# Side-chain replacements in a minibinder for a Lactococcus iron chaperone

The target was an iron chaperone from Lactococcus.

Target sequence: MTAEDYYATLDSSQDPHVLALRKLIMENAQVEELIAWSMPTFKLKATGKNFLSIKATKKFVSLYIFQDKGGDSVQQEIIFDTFKDYAPSTGGGGQMITVRFDYKKNLPEQLLKDFIQFQVKAVTEK

Starting binder sequence: QTIEEQVEEAVEEAKKMGGEELIELARETHKRFKESQDAEESDFLFYFLFRLQNDMKEYKKIFKKIKNQ

Computed backbone of the complex, before any changes:
């Protein structure tokens, strides 16, 4: 399955959010797009590591935010505060933070743009 | 019980499994994650899948050792 195959499966209720999120990621970070875990996954070119992944459900799209090894409690706090209205969660040993965007609510495009730029710096300038 | 606590319990149970059981668990966890439409379920399944993949390095060594016997 290619990334284009994945996006081709979306219906009209999903397309506006999922494709906008993809576009925001591609425009605001230097990434390579691939399929991992059966979902679009974006590796940051500067590090060669997983940076973000997205999973489209029928009602919402999830954004998976990869942290470096061992996690970063300060960065986690910032992300949770930034996305407090978007059901943030954490689990993968401190290496994963999840936020989600309901298709019935506007996608916070400026917030996402600013976050992606911030996260690139946070990951590359450590 | 938090998602992180649920993941830790699942990881502790997985540590008791043999290599074949662990492979099947990882495959089943991935299948469930792919199909899941629920927020909390999806989060748990992905966090657990991520933890199982960290343990796959140990499994690769075990499987290679068995083949060489």
């Amino acid at each position: 399955m290619t990334a284009e195959d994945y996006y081709a499966t979306l219906d009209s209720s999903q397309d506006p959010h999922v494709l906008a999120l993809r576009k925001l990621i591609m425009e605001n970070a230097q990434v390579e797009e691939l399929i991992a875990w059966s979902m679009p996954t974006f590796k940051l070119k500067a590090t060669g590591k997983n940076f973000l992944s997205i999973k489209a459900t029928k009602k919402f799209v999830s954004l998976y935010i990869f942290q470096d090894k061992g996690g970063d409690s300060v960065q986690q706090e910032i992300i949770f505060d930034t996305f407090k209205d978007y059901a943030p969660s954490t689990g993968g040993g401190g290496q994963m933070i999840t936020v989600r965007f309901d298709y019935k609510k506007n996608l916070p495009e400026q917030l996402l743009k600013d976050f992606i730029q911030f996260q690139v710096k946070a990951v590359t300038e450590k | 019980q938090t998602i992180e606590e649920q993941v830790e319990e699942a990881v502790e149970e997985a540590k008791k499994m043999g290599g074949e059981e662990l492979i099947e668990l990882a495959r089943e966890t991935h299948k469930r994650f792919k199909e899941s439409q629920d927020a909390e379920e999806s989060d748990f399944l992905f966090y657990f899948l991520f933890r199982l993949q960290n343990d796959m390095k140990e499994y690769k060594k075990i499987f290679k050792k068995i083949k060489n016997q």

All structures and effects described here were computed, and none was confirmed by experiment.

## Step 1: Q37D

Binder Gln37, in the loop between helices 2 and 3, rested against target Thr57 and hydrogen-bonded to the backbone of target Lys58. With aspartate in its place, the binder was predicted to come out about level with the starting sequence, which remained the working design.

Asp37 kept both interactions and also lay against Lys58. The shorter, charged side chain apparently did much the same job.

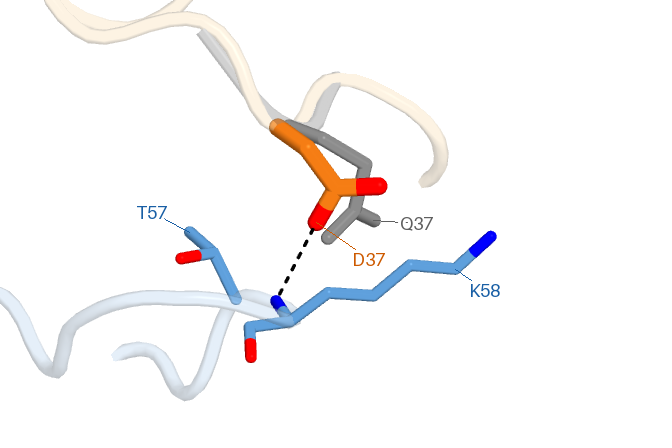
Q37D beside target Thr57 and Lys58, with the old side chain in gray, the new one in orange and target residues in blue. Each close-up shows one of several predicted models, with close polar atoms joined by dashes; the discussion ignores those that don't recur across predictions.

## Step 2: F50W

Phe50, on binder helix 3, lay against target Phe66, Gln95 and Met96. The computed effect of enlarging it to tryptophan was roughly neutral for binding, and phenylalanine stayed.

Trp50 still met Phe66 and Met96 but exchanged Gln95 for target Trp37, while binder Phe46 reached Phe66. The larger ring seemed to redistribute the packing without improving it.

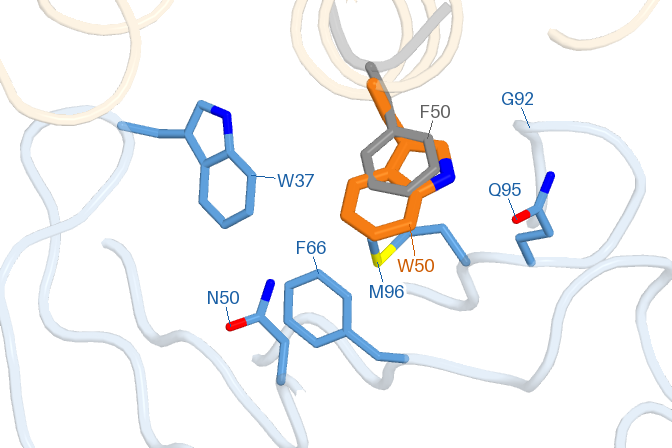
F50W among target Trp37, Phe66, Gln95 and Met96.

## Step 3: A39R

Ala39, near the start of binder helix 3, touched target Phe60 and Arg100. Given arginine here, the binder was expected to bind the target worse, and the replacement was dropped.

Arg39 reached the same neighbors but brought its positive charge close to that of Arg100. Repulsion was the likely cost, and a new contact between binder Glu4 and target Gly91 did not make up for it.

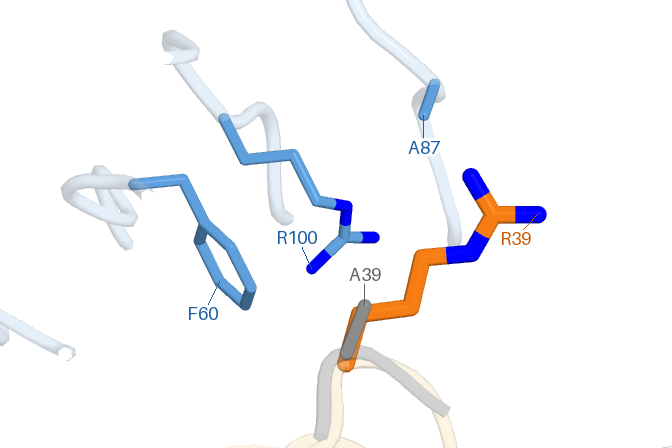
A39R near target Phe60, Ala87 and Arg100.

## Step 4: D43S

Asp43, on binder helix 3, formed a salt bridge with target Arg100, hydrogen-bonded to target Ser89 and touched target Thr98. Serine made predicted binding far weaker, so aspartate was retained.

Ser43 offered only a hydrogen bond to Arg100, and binder Ser42 lost its bond to target Lys55. A neutral hydroxyl cannot balance an arginine's charge, which pointed to the missing salt bridge as the main loss.

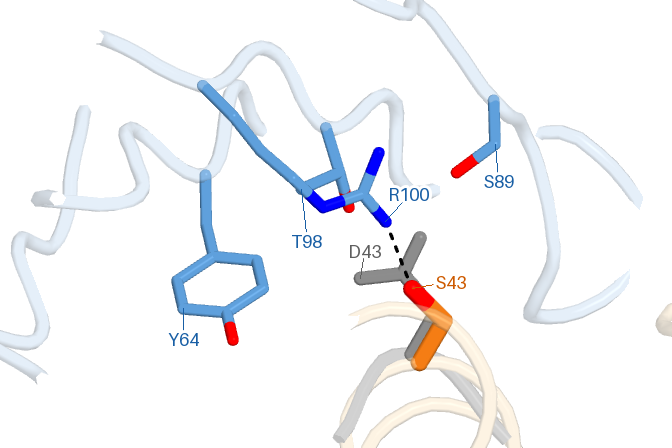
D43S with target Tyr64, Ser89, Thr98 and Arg100.

## Step 5: A39W

Binder Ala39, which presented only a methyl group to target Phe60 and Arg100, was replaced by tryptophan. The predicted affinity exceeded that of the working design, and A39W was carried forward.

Trp39 had the same partners. Its broad, uncharged ring probably covered them more fully, since an indole suits both an aromatic neighbor and the flat, cationic end of arginine. Elsewhere, Glu4 on binder helix 1 met target Gly91 and hydrogen-bonded to the backbone of Gly92 and Gly93. Binder Phe33, Gln37 and Asp43 lost their respective links to target Tyr64, Thr57 and Ser89, so the effect may not have been purely local.

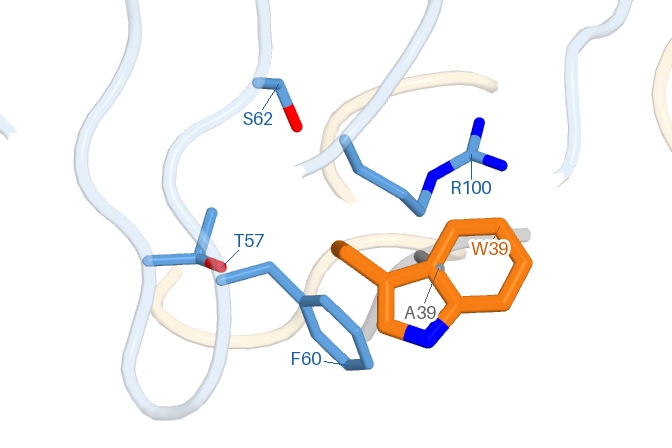
A39W with target Thr57, Phe60, Ser62 and Arg100.

## Step 6: D55L

Asp55, late in binder helix 3, hydrogen-bonded to target Gln95. A leucine variant was expected to test about level with the working design, and it was not adopted.

Leu55 had no lasting contact with the target. Binder Glu4 also lost its bond to target Gly92, and binder Phe50 parted from target Phe66. The bond from position 55 evidently contributed little.

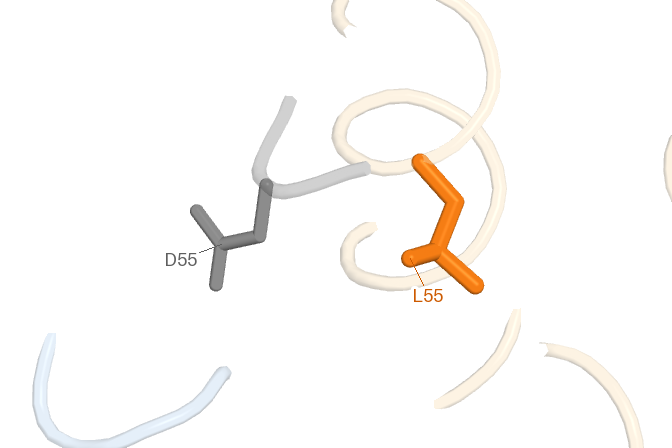
D55L, with the earlier binder superimposed on the new pose and no target residue near enough to show.

## Step 7: S42N

In the working design, Ser42 on binder helix 3 only grazed target Lys55, Thr57 and Tyr64. The modelled effect of asparagine was unfavorable for binding, and serine stayed.

Asn42 lay against Lys55 and hydrogen-bonded to it, and binder Phe33 and Gln37 gained contacts. Binder Glu4, however, lost its entire hold on target Gly91 to Gly93. The bulkier side chain may have shifted the binder, improving the local fit at the expense of the whole.

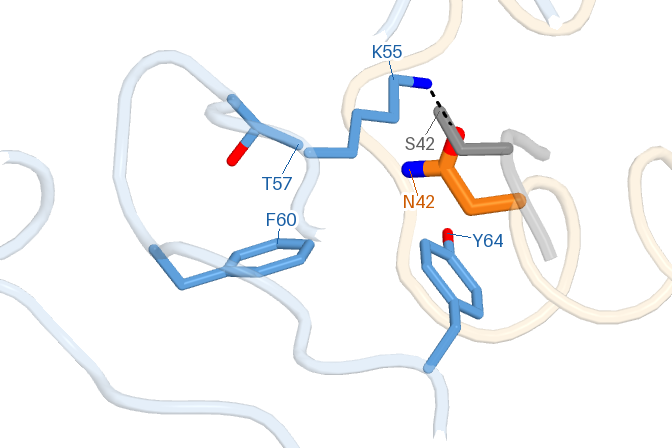
S42N with target Lys55, Thr57, Phe60 and Tyr64.

## Step 8: D38G

Asp38, in the binder loop leading into helix 3, made only marginal contact with target Thr57. Given glycine there, the binder was predicted to bind far worse, and the replacement was rejected.

Gly38 merely brushed target Phe60. Binder His30 lost its interactions with target Trp37 and Ser38, and the main-chain hydrogen bond between binder Gln37 and target Lys58 disappeared. Aspartate often caps the start of a helix, whereas glycine adds flexibility, so Asp38 probably served to hold other binder residues in position.

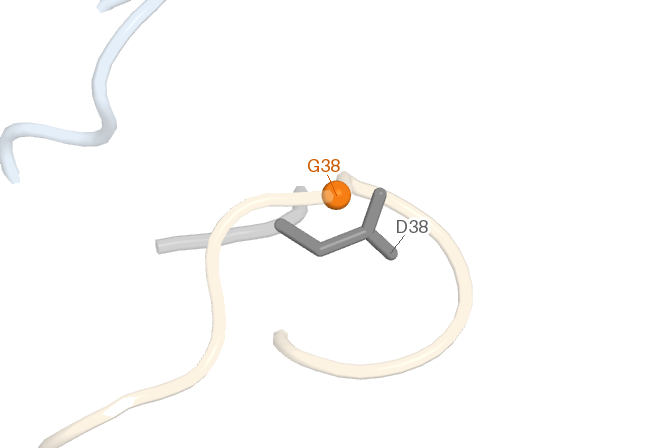
D38G, with no target residue near enough to show.

## Step 9: F50I

Binder Phe50 now touched target Trp37, Phe66, Gln95 and Met96. Isoleucine made computed binding little different, leaving the working design unchanged.

Ile50 reached only Trp37. Meanwhile binder Asn54 hydrogen-bonded to Gln95, and binder Ser42 and Lys67 met target Lys55 and Trp37, respectively. These gains may have offset the missing ring, or the ring may have mattered less than its contacts suggested.

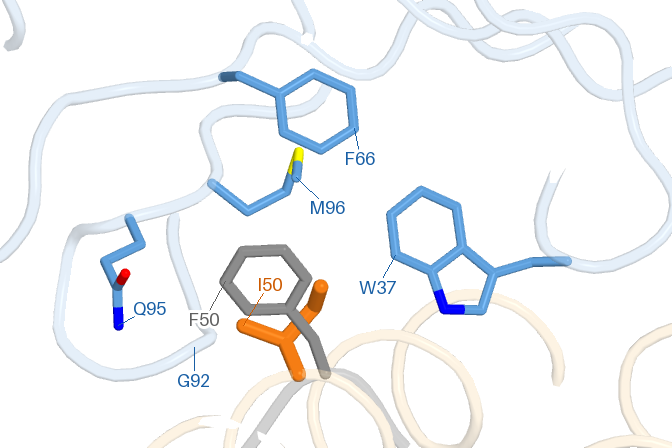
F50I among target Trp37, Phe66, Gln95 and Met96.

## Step 10: R51K

Arg51, on binder helix 3, leaned on target Gly92. The predicted effect of lysine was essentially neutral for binding, and arginine was kept.

Lys51 preserved the contact, as another long, positive side chain might be expected to. Binder Phe33, Ser42 and Asp43 gained packing, while hydrogen bonds were lost from binder Glu4 to target Gly92 and Gly93 and from binder Gln53 to target Trp37. The changes appeared to balance.

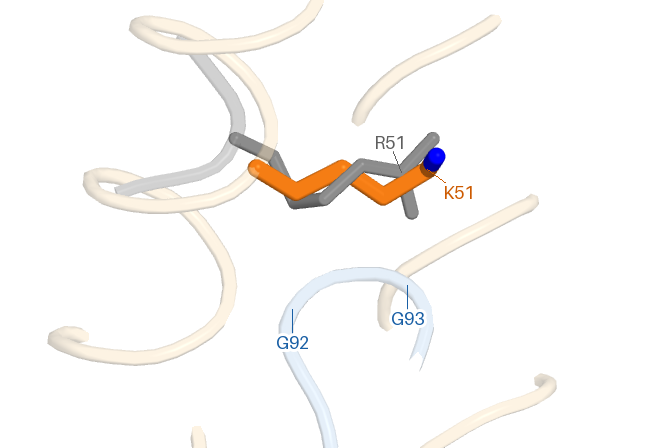
R51K beside target Gly92 and Gly93.

## Step 11: F46S

Phe46, in the middle of binder helix 3, sat among target Trp37, Met39, Tyr64, Phe66 and Met96. A serine variant was expected to fall far behind the working design if tested, and it was discarded.

This binder could not be placed reliably on the target, so no new contacts could be assigned. A small polar side chain would leave the cluster of aromatic residues and methionines unfilled, suggesting that the ring at position 46 was a central hydrophobic anchor.

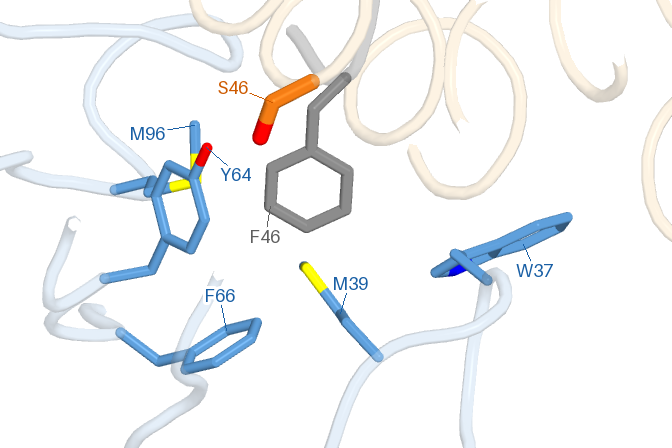
F46S with target Trp37, Met39, Tyr64, Phe66 and Met96.

## Step 12: R51Q

Binder Arg51, which touched target Gly92, was next replaced by uncharged glutamine. The computed effect on binding was close to neutral, and the working design stood.

Gln51 still met Gly92. Binder Glu4 again lost its hydrogen bonds to the target backbone, while binder Phe33, Asp43 and Lys67 gained packing. Together with the lysine result, this implied that position 51 needed neither arginine's shape nor its charge.

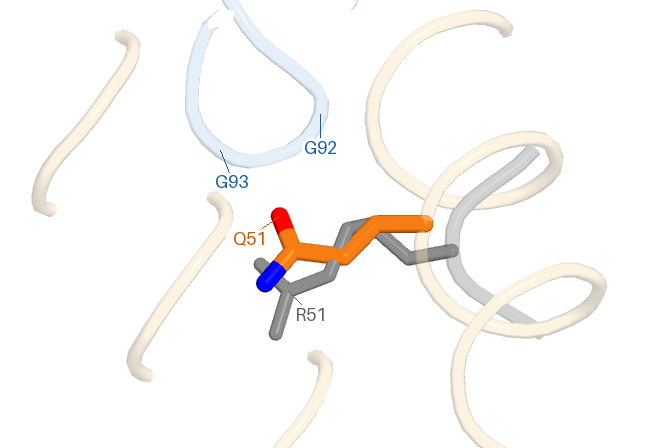
R51Q beside target Gly92 and Gly93.

## Step 13: D55P

Binder Asp55, the hydrogen-bond partner of target Gln95, was replaced by proline. So altered, the binder was predicted to bind the target worse, and aspartate remained.

Pro55 made no persistent target contact, and interactions shifted elsewhere, with binder Glu4 leaving target Gly91 and Gly92 and binder Phe33 trading target Trp37 for Tyr64. Leucine had given up the Gln95 bond without penalty, so the likelier cause was distortion of helix 3. Proline restricts the backbone and lacks the amide hydrogen used in helical bonding.

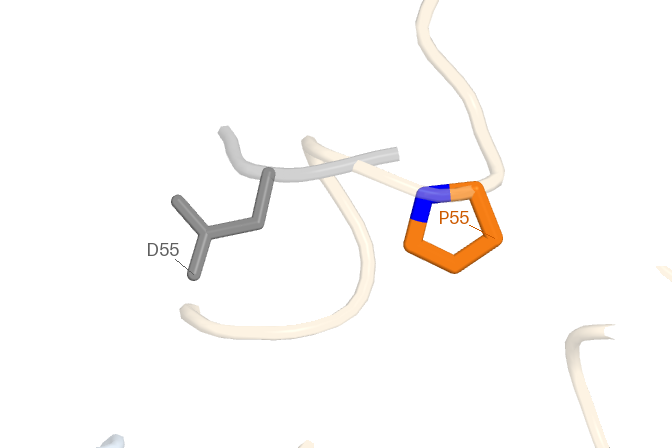
D55P, with the earlier binder superimposed on the new pose and no target residue near enough to show.

## Step 14: K34R

Lys34, on binder helix 2, rested against target Ser38. Arginine left modelled binding about the same and was not taken up.

Arg34 kept that contact, consistent with an exchange between similar side chains. Binder Lys67 gained packing and a main-chain hydrogen bond with target Trp37, without evident benefit.

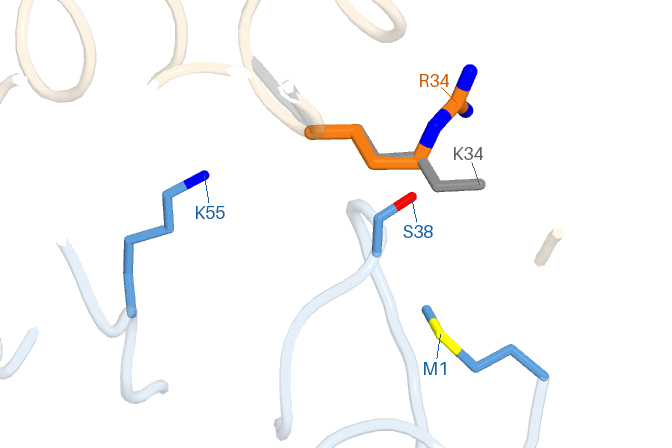
K34R near target Met1, Ser38 and Lys55.

## Step 15: F46Y

Binder Phe46, surrounded by target Trp37, Met39, Tyr64, Phe66 and Met96, was replaced by tyrosine. The affinity predicted for this variant surpassed that of the working design, and F46Y was carried forward alongside A39W.

Tyr46 kept all these partners except Phe66. Binder helix 4 gained contacts, through Ile66 with target Trp37 and Lys67 with target Ala36. Binder Phe50 traded Trp37 for target Gly92, and binder Tyr47 lost its bond to target Ser89. The ring presumably preserved the anchor, but no hydrogen bond from the new hydroxyl to the target appeared, so the contacts did not fully explain the gain.

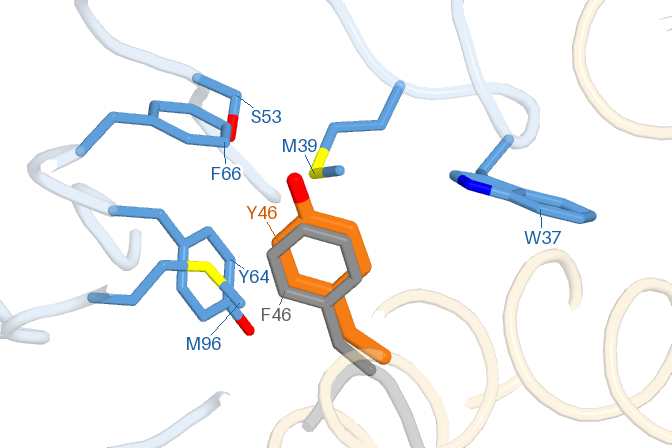
F46Y among target Trp37, Met39, Ser53, Tyr64, Phe66 and Met96.

## Step 16: F50W

In the A39W/F46Y working design, binder Phe50 touched target Phe66, Gly92, Gln95 and Met96. With tryptophan here, the binder was predicted to come out behind, and phenylalanine was retained.

Trp50 lay against Phe66 and Met96 and hydrogen-bonded to Gln95. Despite some gains elsewhere, binder Phe33 and Tyr47 parted from target Trp37 and Tyr64, respectively, and binder Gln37 lost its main-chain bond to target Lys58. The same replacement had been neutral in step 2. With Trp39 and Tyr46 present, the interface perhaps had less freedom to accommodate a larger ring.

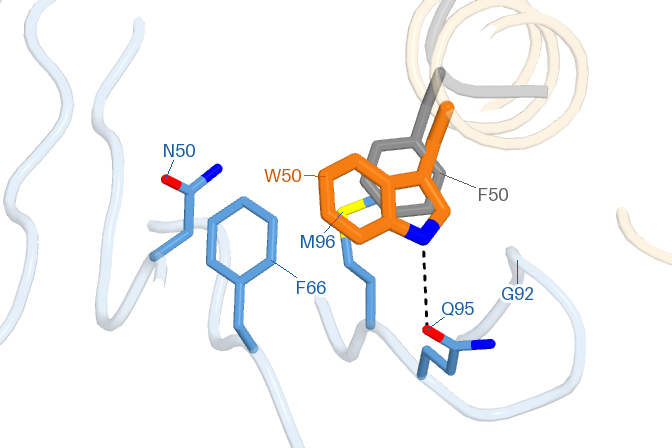
F50W with target Phe66, Gly92, Gln95 and Met96.

## Step 17: I66N

Ile66, on binder helix 4, lay against target Trp37. The computed effect of asparagine was unfavorable for binding, so isoleucine stayed.

Asn66 found no stable partner on the target, and binder Lys67 lost contact with target Ala36. A polar amide was probably a poor substitute for hydrocarbon against the tryptophan ring.

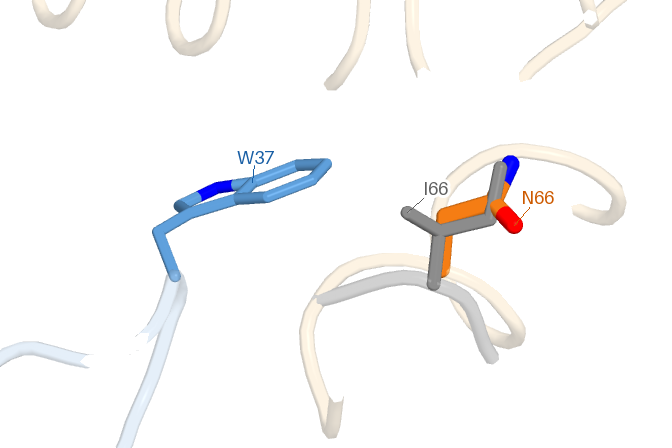
I66N beside target Trp37.

## The final design: A39W/F46Y

The best design overall carried A39W/F46Y. It was predicted to bind better than the starting sequence, and its interface was modelled with confidence.

Final binder sequence: QTIEEQVEEAVEEAKKMGGEELIELARETHKRFKESQDWEESDFLYYFLFRLQNDMKEYKKIFKKIKNQ

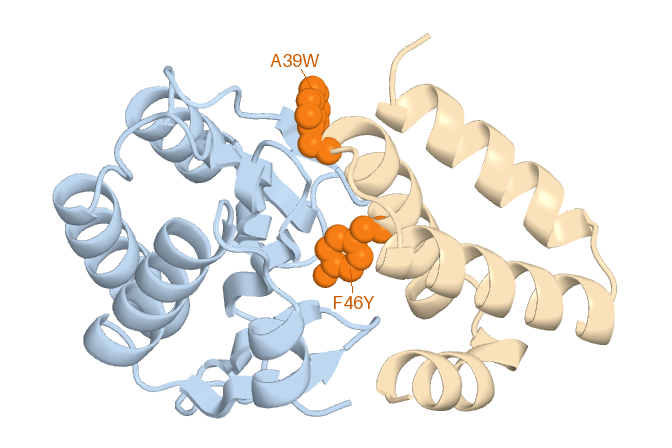
The final complex, with the target in pale blue, the binder in pale orange and the side chains introduced by A39W/F46Y as orange spheres.

For this target, the predictions favored an interface carried by binder helix 3. Position 46 called for an aromatic ring, with tyrosine the best tried, against target Trp37, Met39, Tyr64 and Met96. Target Arg100 was best served by a negative charge at binder position 43 and a large, uncharged aromatic at position 39, which also met target Phe60. Support came from a small side chain at binder position 42, aspartate at loop position 38 and a hydrophobic residue at position 66. Binder positions 34, 37 and 51 tolerated the polar alternatives tried.

The predictions disfavored positive charge beside target Arg100, small polar residues in place of the binder's anchors, glycine at position 38 and proline at position 55. Once binder Trp39 and Tyr46 were in place, they also favored keeping phenylalanine at position 50 over enlarging it to tryptophan.